Minibinder mutations against a phosphonate transporter

The target is a phosphonate transporter from Spirochaetota, or possibly one domain of it.

Target sequence: MNFSDLDLFEKLIIASDDDLDAVNFGIIGINNQNNVVIYNKAEEEYSSYHRNSVVGKNLFLDIAPCMNNYMVALKFEERDSFDETIPYVLSFKVKPAPVQLRLIKKDGNGFVLIKKG

Starting binder sequence: PTMTEKVMDIQQILNDAYFSGEYTLEQLDALEAEANELLEEIEERRRQGRMTKMTEVNEINLKDSLGFIDTLYERLAQ

Modelled complex:
Amino acid sequence: MNFSDLDLFEKLIIASDDDLDAVNFGIIGINNQNNVVIYNKAEEEYSSYHRNSVVGKNLFLDIAPCMNNYMVALKFEERDSFDETIPYVLSFKVKPAPVQLRLIKKDGNGFVLIKKG
Amino acid sequence: PTMTEKVMDIQQILNDAYFSGEYTLEQLDALEAEANELLEEIEERRRQGRMTKMTEVNEINLKDSLGFIDTLYERLAQ
């Protein structure tokens, strides 16, 4: 599966843990309460957090407060369905890192997908 | 606007400025001044025992924003 796939949501919801860990972009899955339910290997390597320390916690309050803003968190709070890719600067690191964020919400399932570059 | 709304505004302006490349020293000075003013307000809340989870999030995001602003100053100096 590829970051730009038009049917990426449908692929994500049926993917095995091995499928999710095989891609080269970060995958964070959240439930309707914004608690992390998926945290793939690429994202573990980016963040240096192990998924066992992340799953079950609130993404925007506990794990990635830098995304707790109008561009990311508020979309998940105010809208029930979307699939949008935005240019974004990850600013919680020593040096700001530009990325593409793909933000998906559908049927009570949310994804924050992170591609470097 | 609330402190949280001001912090979110700063984050959005910096993100947009990074990708557009369109910003001025005056804009960066104003953002830096506002960020420092909000950090002073957070320190006052800390002294008064009025820190909340959102105040902690705002503090983290303001400190990150100051680092982001420094990056944008460096780009203008190029």

All structures here are computed, and every statement about binding rests on a prediction rather than a measurement.

The first mutant carries M8N and T71S, and the model suggests that they leave affinity higher than before. In the binder's first helix, M8 lies against target N69 and Y70. Asparagine keeps those contacts and adds a hydrogen bond to the Y70 backbone, which methionine's side chain cannot offer. In the third helix, S71 touches target P96 as threonine did. The new bond is a plausible cause, though the mutations are not tested separately. Both enter the parent sequence, the best design so far.

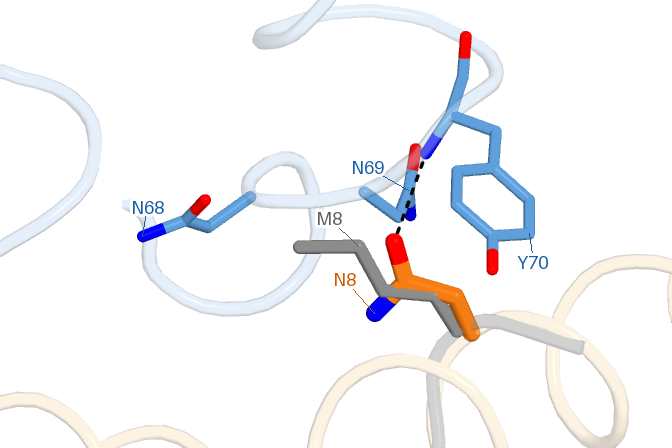
M8N beside target N68, N69 and Y70, with the old side chain gray, the new one orange and target residues blue. Only one of the repeated predictions is pictured each time, with dashes for its possible hydrogen bonds; the text follows the consensus of the predictions, so the two can differ.

Together, N15S and F19K are a large predicted loss for binding. In the parent, N15 hydrogen-bonds to the backbone of target P87 and V89 and touches M71 and Y88, while F19 covers target P87, Y88, V89 and P98. The mutant cannot be placed reliably on the target. Serine may be too short to reach that backbone, and lysine would bring a charge onto a largely nonpolar patch. The parent stays.

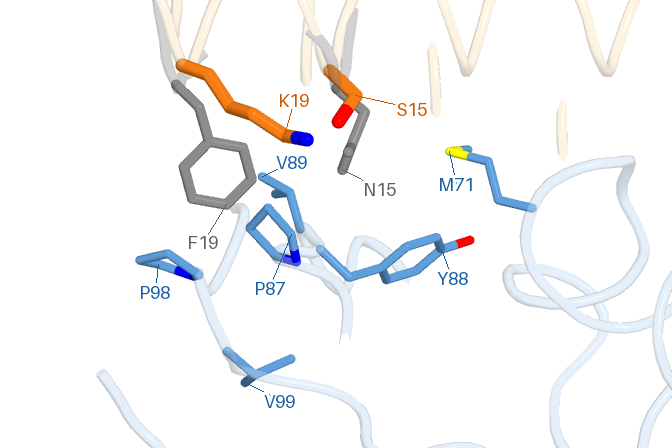
N15S and F19K laid onto the earlier design's pose, near target M71, P87, Y88, V89, P98 and V99.

In terms of predicted binding, Y18F is neither a gain nor a loss relative to the parent sequence. Either ring at this first-helix position rests against target V89 and P98, so the hydroxyl seems to add little. Tyrosine is kept.

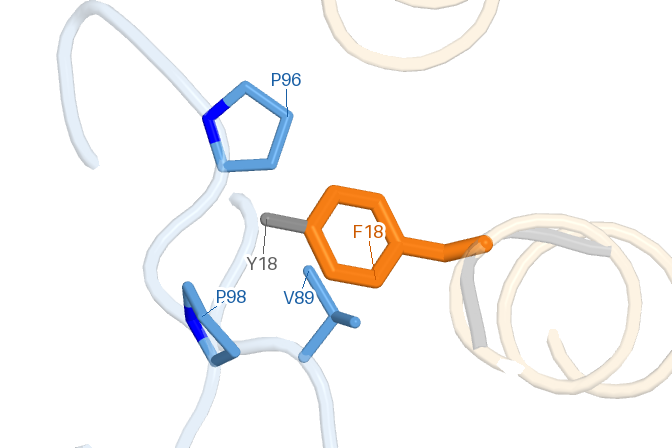
Y18F beside target V89, P96 and P98.

Now, when it comes to F19Y with F68Y, predicted binding gets much worse. Binder F19 and F68, the latter in the third helix, both meet target V89, and F68 also reaches P96. With a hydroxyl on each ring, the model finds no dependable binding arrangement. Extra length and polarity may suit these nonpolar contacts poorly, but either mutation could be responsible. Neither is kept.

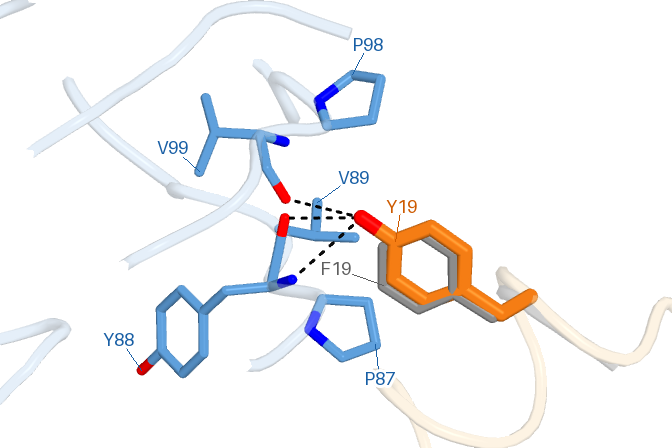
F19Y beside target P87, Y88, V89, P98 and V99.

Here Q12F and V57M lower predicted binding. F12 adds target Y70 to the M71 contact that glutamine made, and M57, in the third helix, touches target L61, P65 and N68 just as valine did. Nearby, binder Q11 trades packing against target N69 for a hydrogen bond, but binder K53 loses its bond to the target L61 backbone and binder I60 leaves target P65. The larger side chains may be displacing their neighbors. The parent is unchanged.

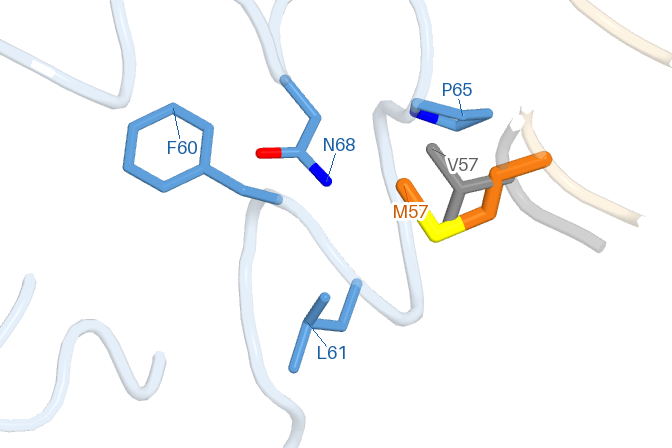
V57M beside target F60, L61, P65 and N68.

The model suggests that G67A leaves affinity about where it was. Alanine generally suits a helix better than glycine, but neither makes lasting contact with the target from this spot in the third helix. Binder Q11 stops packing against target N69, at no evident cost. The mutation is not adopted.

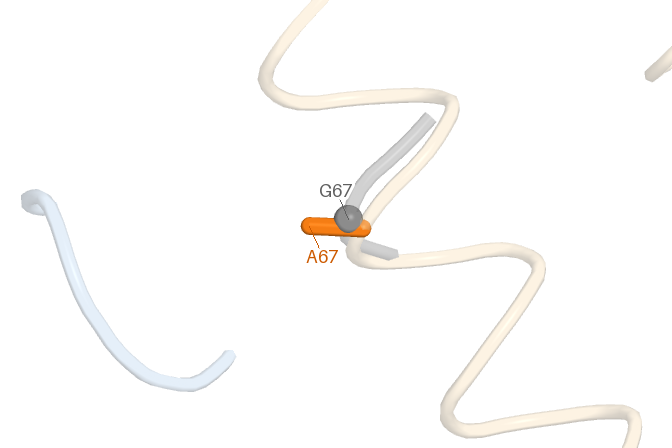
G67A, with no target residue close enough to be drawn.

The pairing of K53M and F68W is a large loss for predicted binding. Binder K53, in the third helix, forms a salt bridge with target D62 and a hydrogen bond to the L61 backbone; methionine retains only the packing against L61. W68 touches target V89 and P96 as phenylalanine did, and binder Q11 slips off target N69. The lost polar bonds or the bulk of tryptophan could be to blame, and this mutant cannot separate them. Both are dropped.

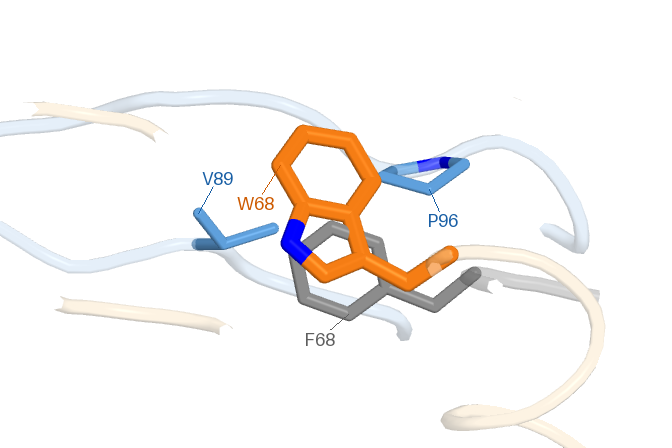
F68W beside target V89 and P96.

In terms of predicted binding, D9I with F19L is a step backward from the parent sequence. Binder D9, in the first helix, only grazes target Y70, and isoleucine makes no sustained contact. L19 holds target P87 and V89 but gives up Y88 and P98. Binder N15 gains packing against target V89 while losing its bond to the P87 backbone, and binder Q11 comes away from target N69. Leucine probably covers this patch less well than a flat ring, although D9I may contribute. The parent stays.

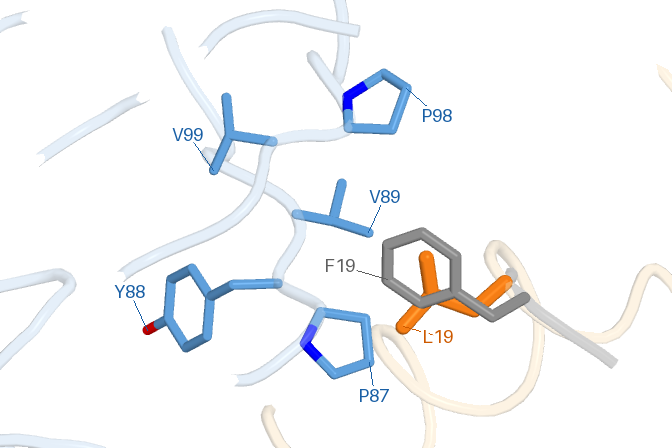
F19L beside target P87, Y88, V89, P98 and V99.

Now, when it comes to N8L, predicted binding gets far worse, and the binder has no trustworthy placement on the target. Leucine is close to asparagine in size but cannot donate the side-chain hydrogen bond to the target Y70 backbone. Since the starting methionine also lacks that bond and still docks, leucine's branched, nonpolar tip may be an awkward fit as well. N8 is retained.

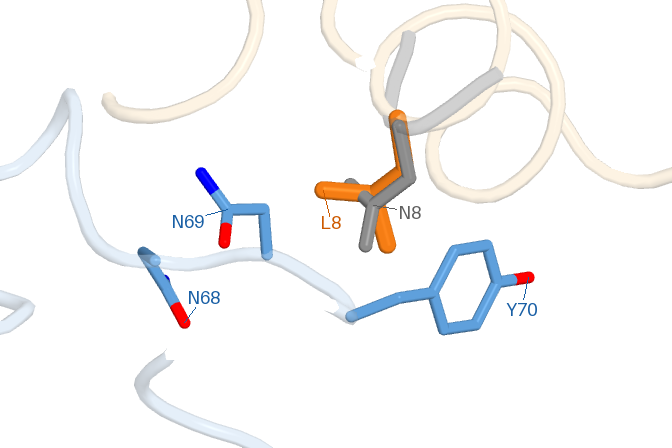
N8L beside target N68, N69 and Y70.

Here F68I raises predicted binding. Phenylalanine touches target V89 and P96, whereas isoleucine in this mutant touches only V89, so the contacts alone do not explain the gain. A compact aliphatic group may sit more easily against the valine, which would agree with the poor showing of the mutants containing tyrosine or tryptophan here. F68I joins the parent sequence.

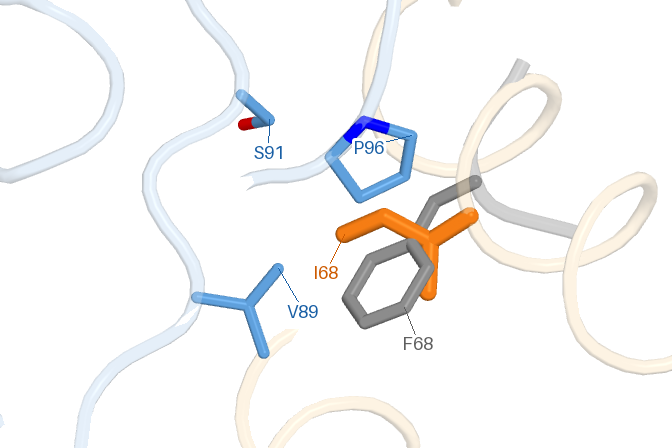
F68I beside target V89, S91 and P96.

The model suggests that Q12D and G67L together leave affinity essentially unchanged. Binder Q12 lies against target Y70 and M71, while the shorter aspartate just brushes M71. L67 makes a fuller contact with target P96 than glycine did, but binder Y18 and S71 lose theirs with that proline. Gains and losses may cancel, and neither mutation is carried forward.

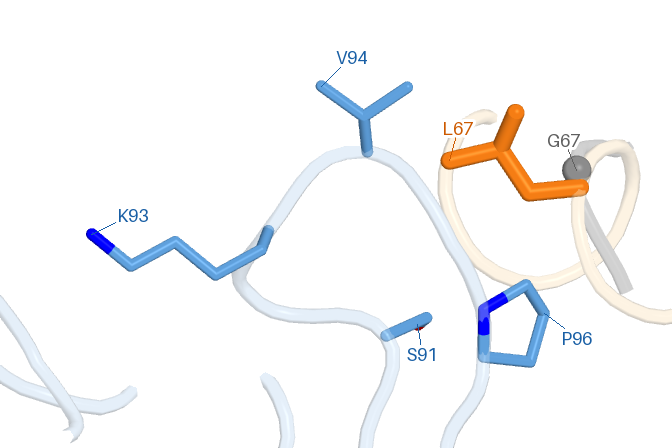
G67L beside target S91, K93, V94 and P96.

N8M combined with F19I is a predicted loss for binding. M8 stays against target N69 and Y70 but gives up the hydrogen bond to the Y70 backbone. I19, like leucine earlier, reaches target P87 and V89 and misses Y88 and P98. Binder Y18 gains a bond to the target P96 backbone but leaves P98, and binder I68 leaves target V89. Both mutations remove contacts, so the cost may be shared. The parent stands.

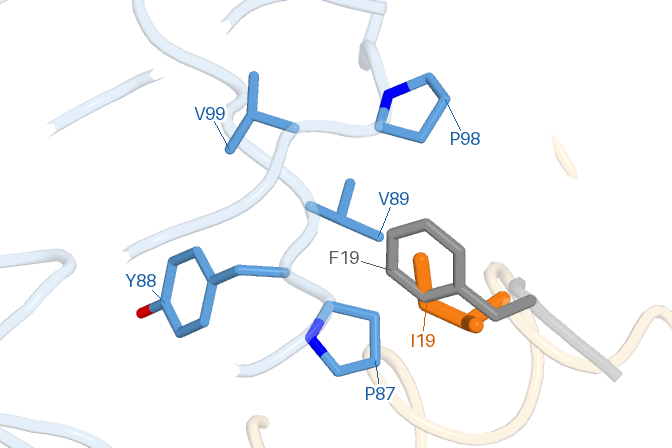
F19I beside target P87, Y88, V89, P98 and V99.

In terms of predicted binding, I60F with N61Y is a long step backward from the parent sequence. These third-helix residues face a helical stretch of the target, where binder I60 rests on P65 and binder N61 hydrogen-bonds to the backbone of P65 and C66. The model cannot settle on a complex for the mutant. The rings may crowd this close approach, and tyrosine is unlikely to reproduce the short amide's bonds. Both mutations are discarded.

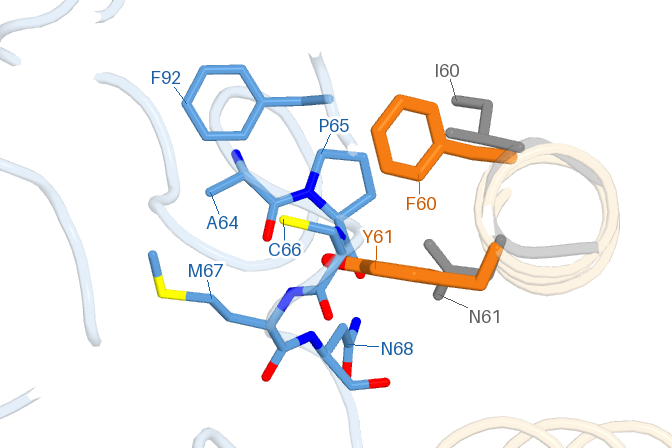
I60F and N61Y laid onto the earlier design's pose, near target A64, P65, C66, M67, N68 and F92.

Now, when it comes to Y18F on the parent that contains I68, predicted binding stays about where it was. Phenylalanine keeps target V89 and P98 but lacks tyrosine's contact with P96. Again the ring seems to matter more than the hydroxyl, and Y18 remains.

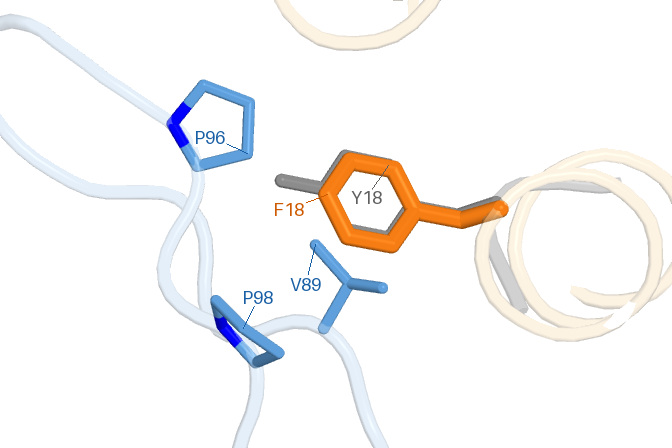
Y18F beside target V89, P96 and P98.

Here I42V keeps predicted binding steady. Position 42 is in the binder's second helix, and neither side chain engages the target. Binder Y18 and S71 lose touch with target P96, which suggests that those contacts carry little weight. The parent keeps I42.

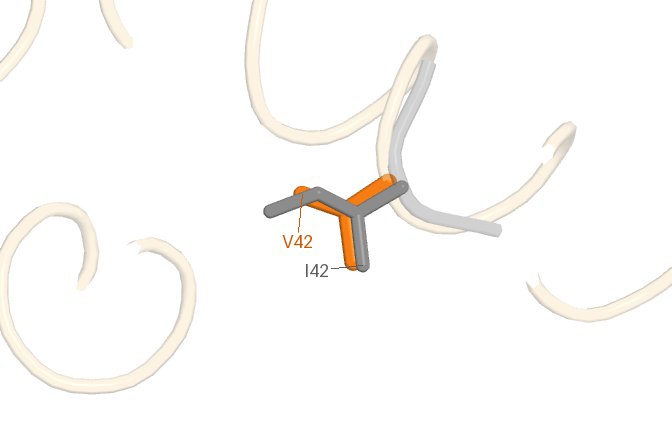
I42V, with no target residue close enough to be drawn.

The model suggests that E5L and K53V leave affinity higher than before. Near the start of the first helix, E5 has no lasting target contact, whereas leucine lies against target Y70, a natural partner for a nonpolar side chain. Binder N8 gains a backbone hydrogen bond to Y70 and binder Q11 bonds to target N69, though binder N15 leaves target M71. V53 only skims target L61 and gives up lysine's bonds to L61 and D62, so those are evidently dispensable in this setting. Both mutations enter the parent sequence.

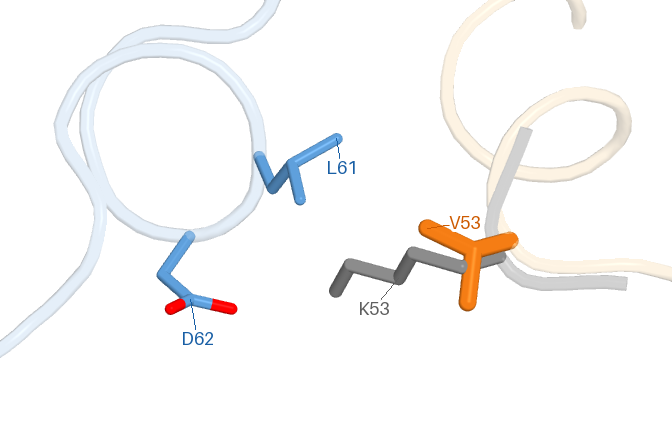
K53V beside target L61 and D62.

N8F is a large predicted loss for binding. The ring touches target N68 as well as N69 and Y70, but position 8 loses its hydrogen bonds to Y70. Binder Q11 loses its bond to target N69, and binder Q12 and Y18 leave target Y70 and P96 respectively, although binder N15 regains target M71. Added nonpolar contact seems a poor substitute for a small amide that bonds to this loop. N8 stays.

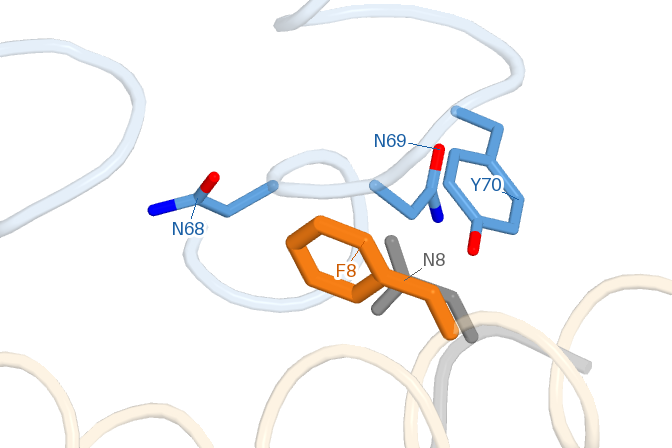
N8F beside target N68, N69 and Y70.

In terms of predicted binding, L5V is a step backward from the parent sequence. The shorter valine no longer reaches target Y70, and the return of binder N15 to target M71 does not compensate. This isolates position 5 and supports the idea that leucine's reach contributed to the gain from E5L with K53V. L5 is kept.

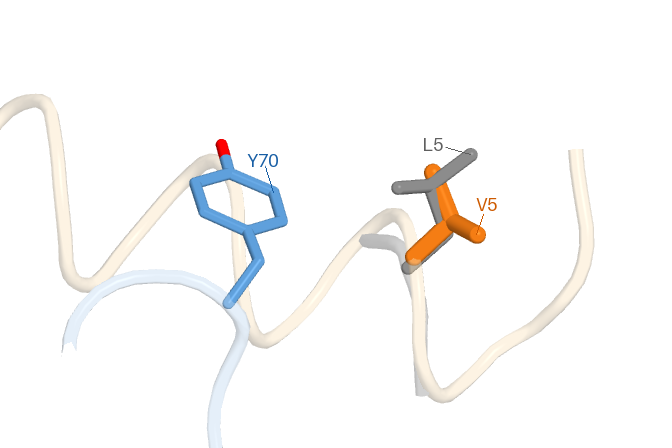
L5V beside target Y70.

Now, when it comes to Y18H with F19M, predicted binding gets much worse. H18 keeps target V89 and P98 but loses P96, and M19 touches target P87, Y88, V89 and P98, just as phenylalanine does. The contacts do not account for so large a drop, since Y18F sheds P96 harmlessly. Polar histidine or flexible methionine may match this nonpolar surface less well than the original rings. Neither is adopted.

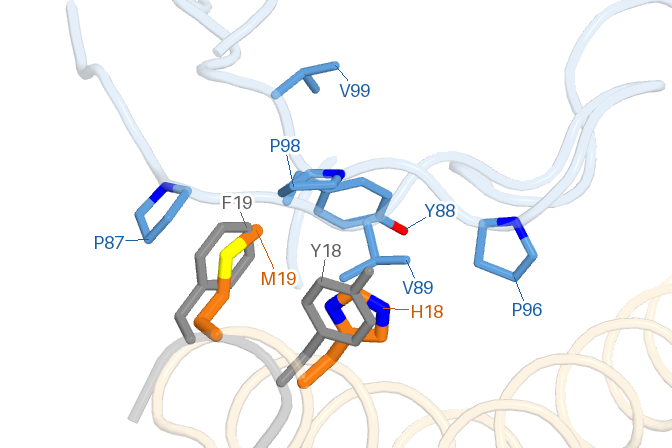
Y18H and F19M beside target P87, Y88, V89, P96, P98 and V99.

The best design overall carries E5L, M8N, K53V, F68I and T71S. It is predicted to bind far better than the starting design, and its interface is modelled with confidence.

Final binder sequence: PTMTLKVNDIQQILNDAYFSGEYTLEQLDALEAEANELLEEIEERRRQGRMTVMTEVNEINLKDSLGIIDSLYERLAQ

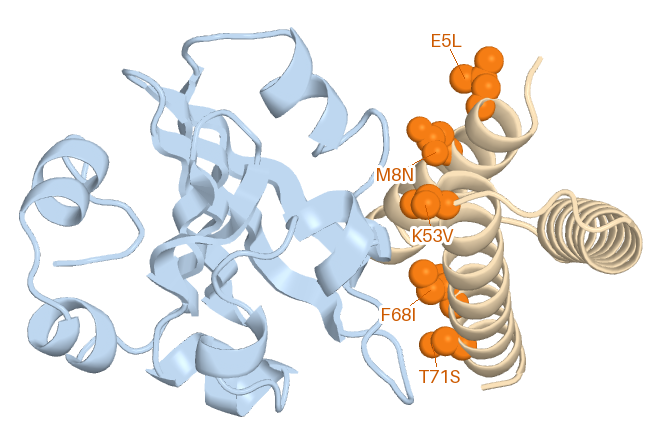
The final complex, with the target pale blue, the binder pale orange and side chains that differ from the start as orange spheres.

At the target's N69 and Y70 loop, the predictions favor a small hydrogen-bonding amide at binder position 8 and a nonpolar side chain long enough to reach Y70 at position 5, namely asparagine and leucine. Binder D9, Q11 and Q12 add hydrogen bonds to this loop in the final model. Along the target strand from P87 to V89 and the nearby P98, they favor binder N15 for backbone bonds, tyrosine or phenylalanine at 18, and phenylalanine at 19. Every mutant that replaces F19 fares worse, though each also carries a second mutation.

On the binder's third helix, the predictions favor compact side chains: V57 and I60 against target P65, N61 bonded to the backbone of target P65 and C66, and I68 against target V89 and P96. Binder positions 42 and 67 appear tolerant of the changes tried, and the salt bridge from position 53 is not required. The clearest things to avoid are leucine or phenylalanine at binder position 8 and valine in place of L5. On the evidence of paired mutations, the predictions also disfavor a charge at 19, larger rings at 68, and aromatic side chains at 60 and 61.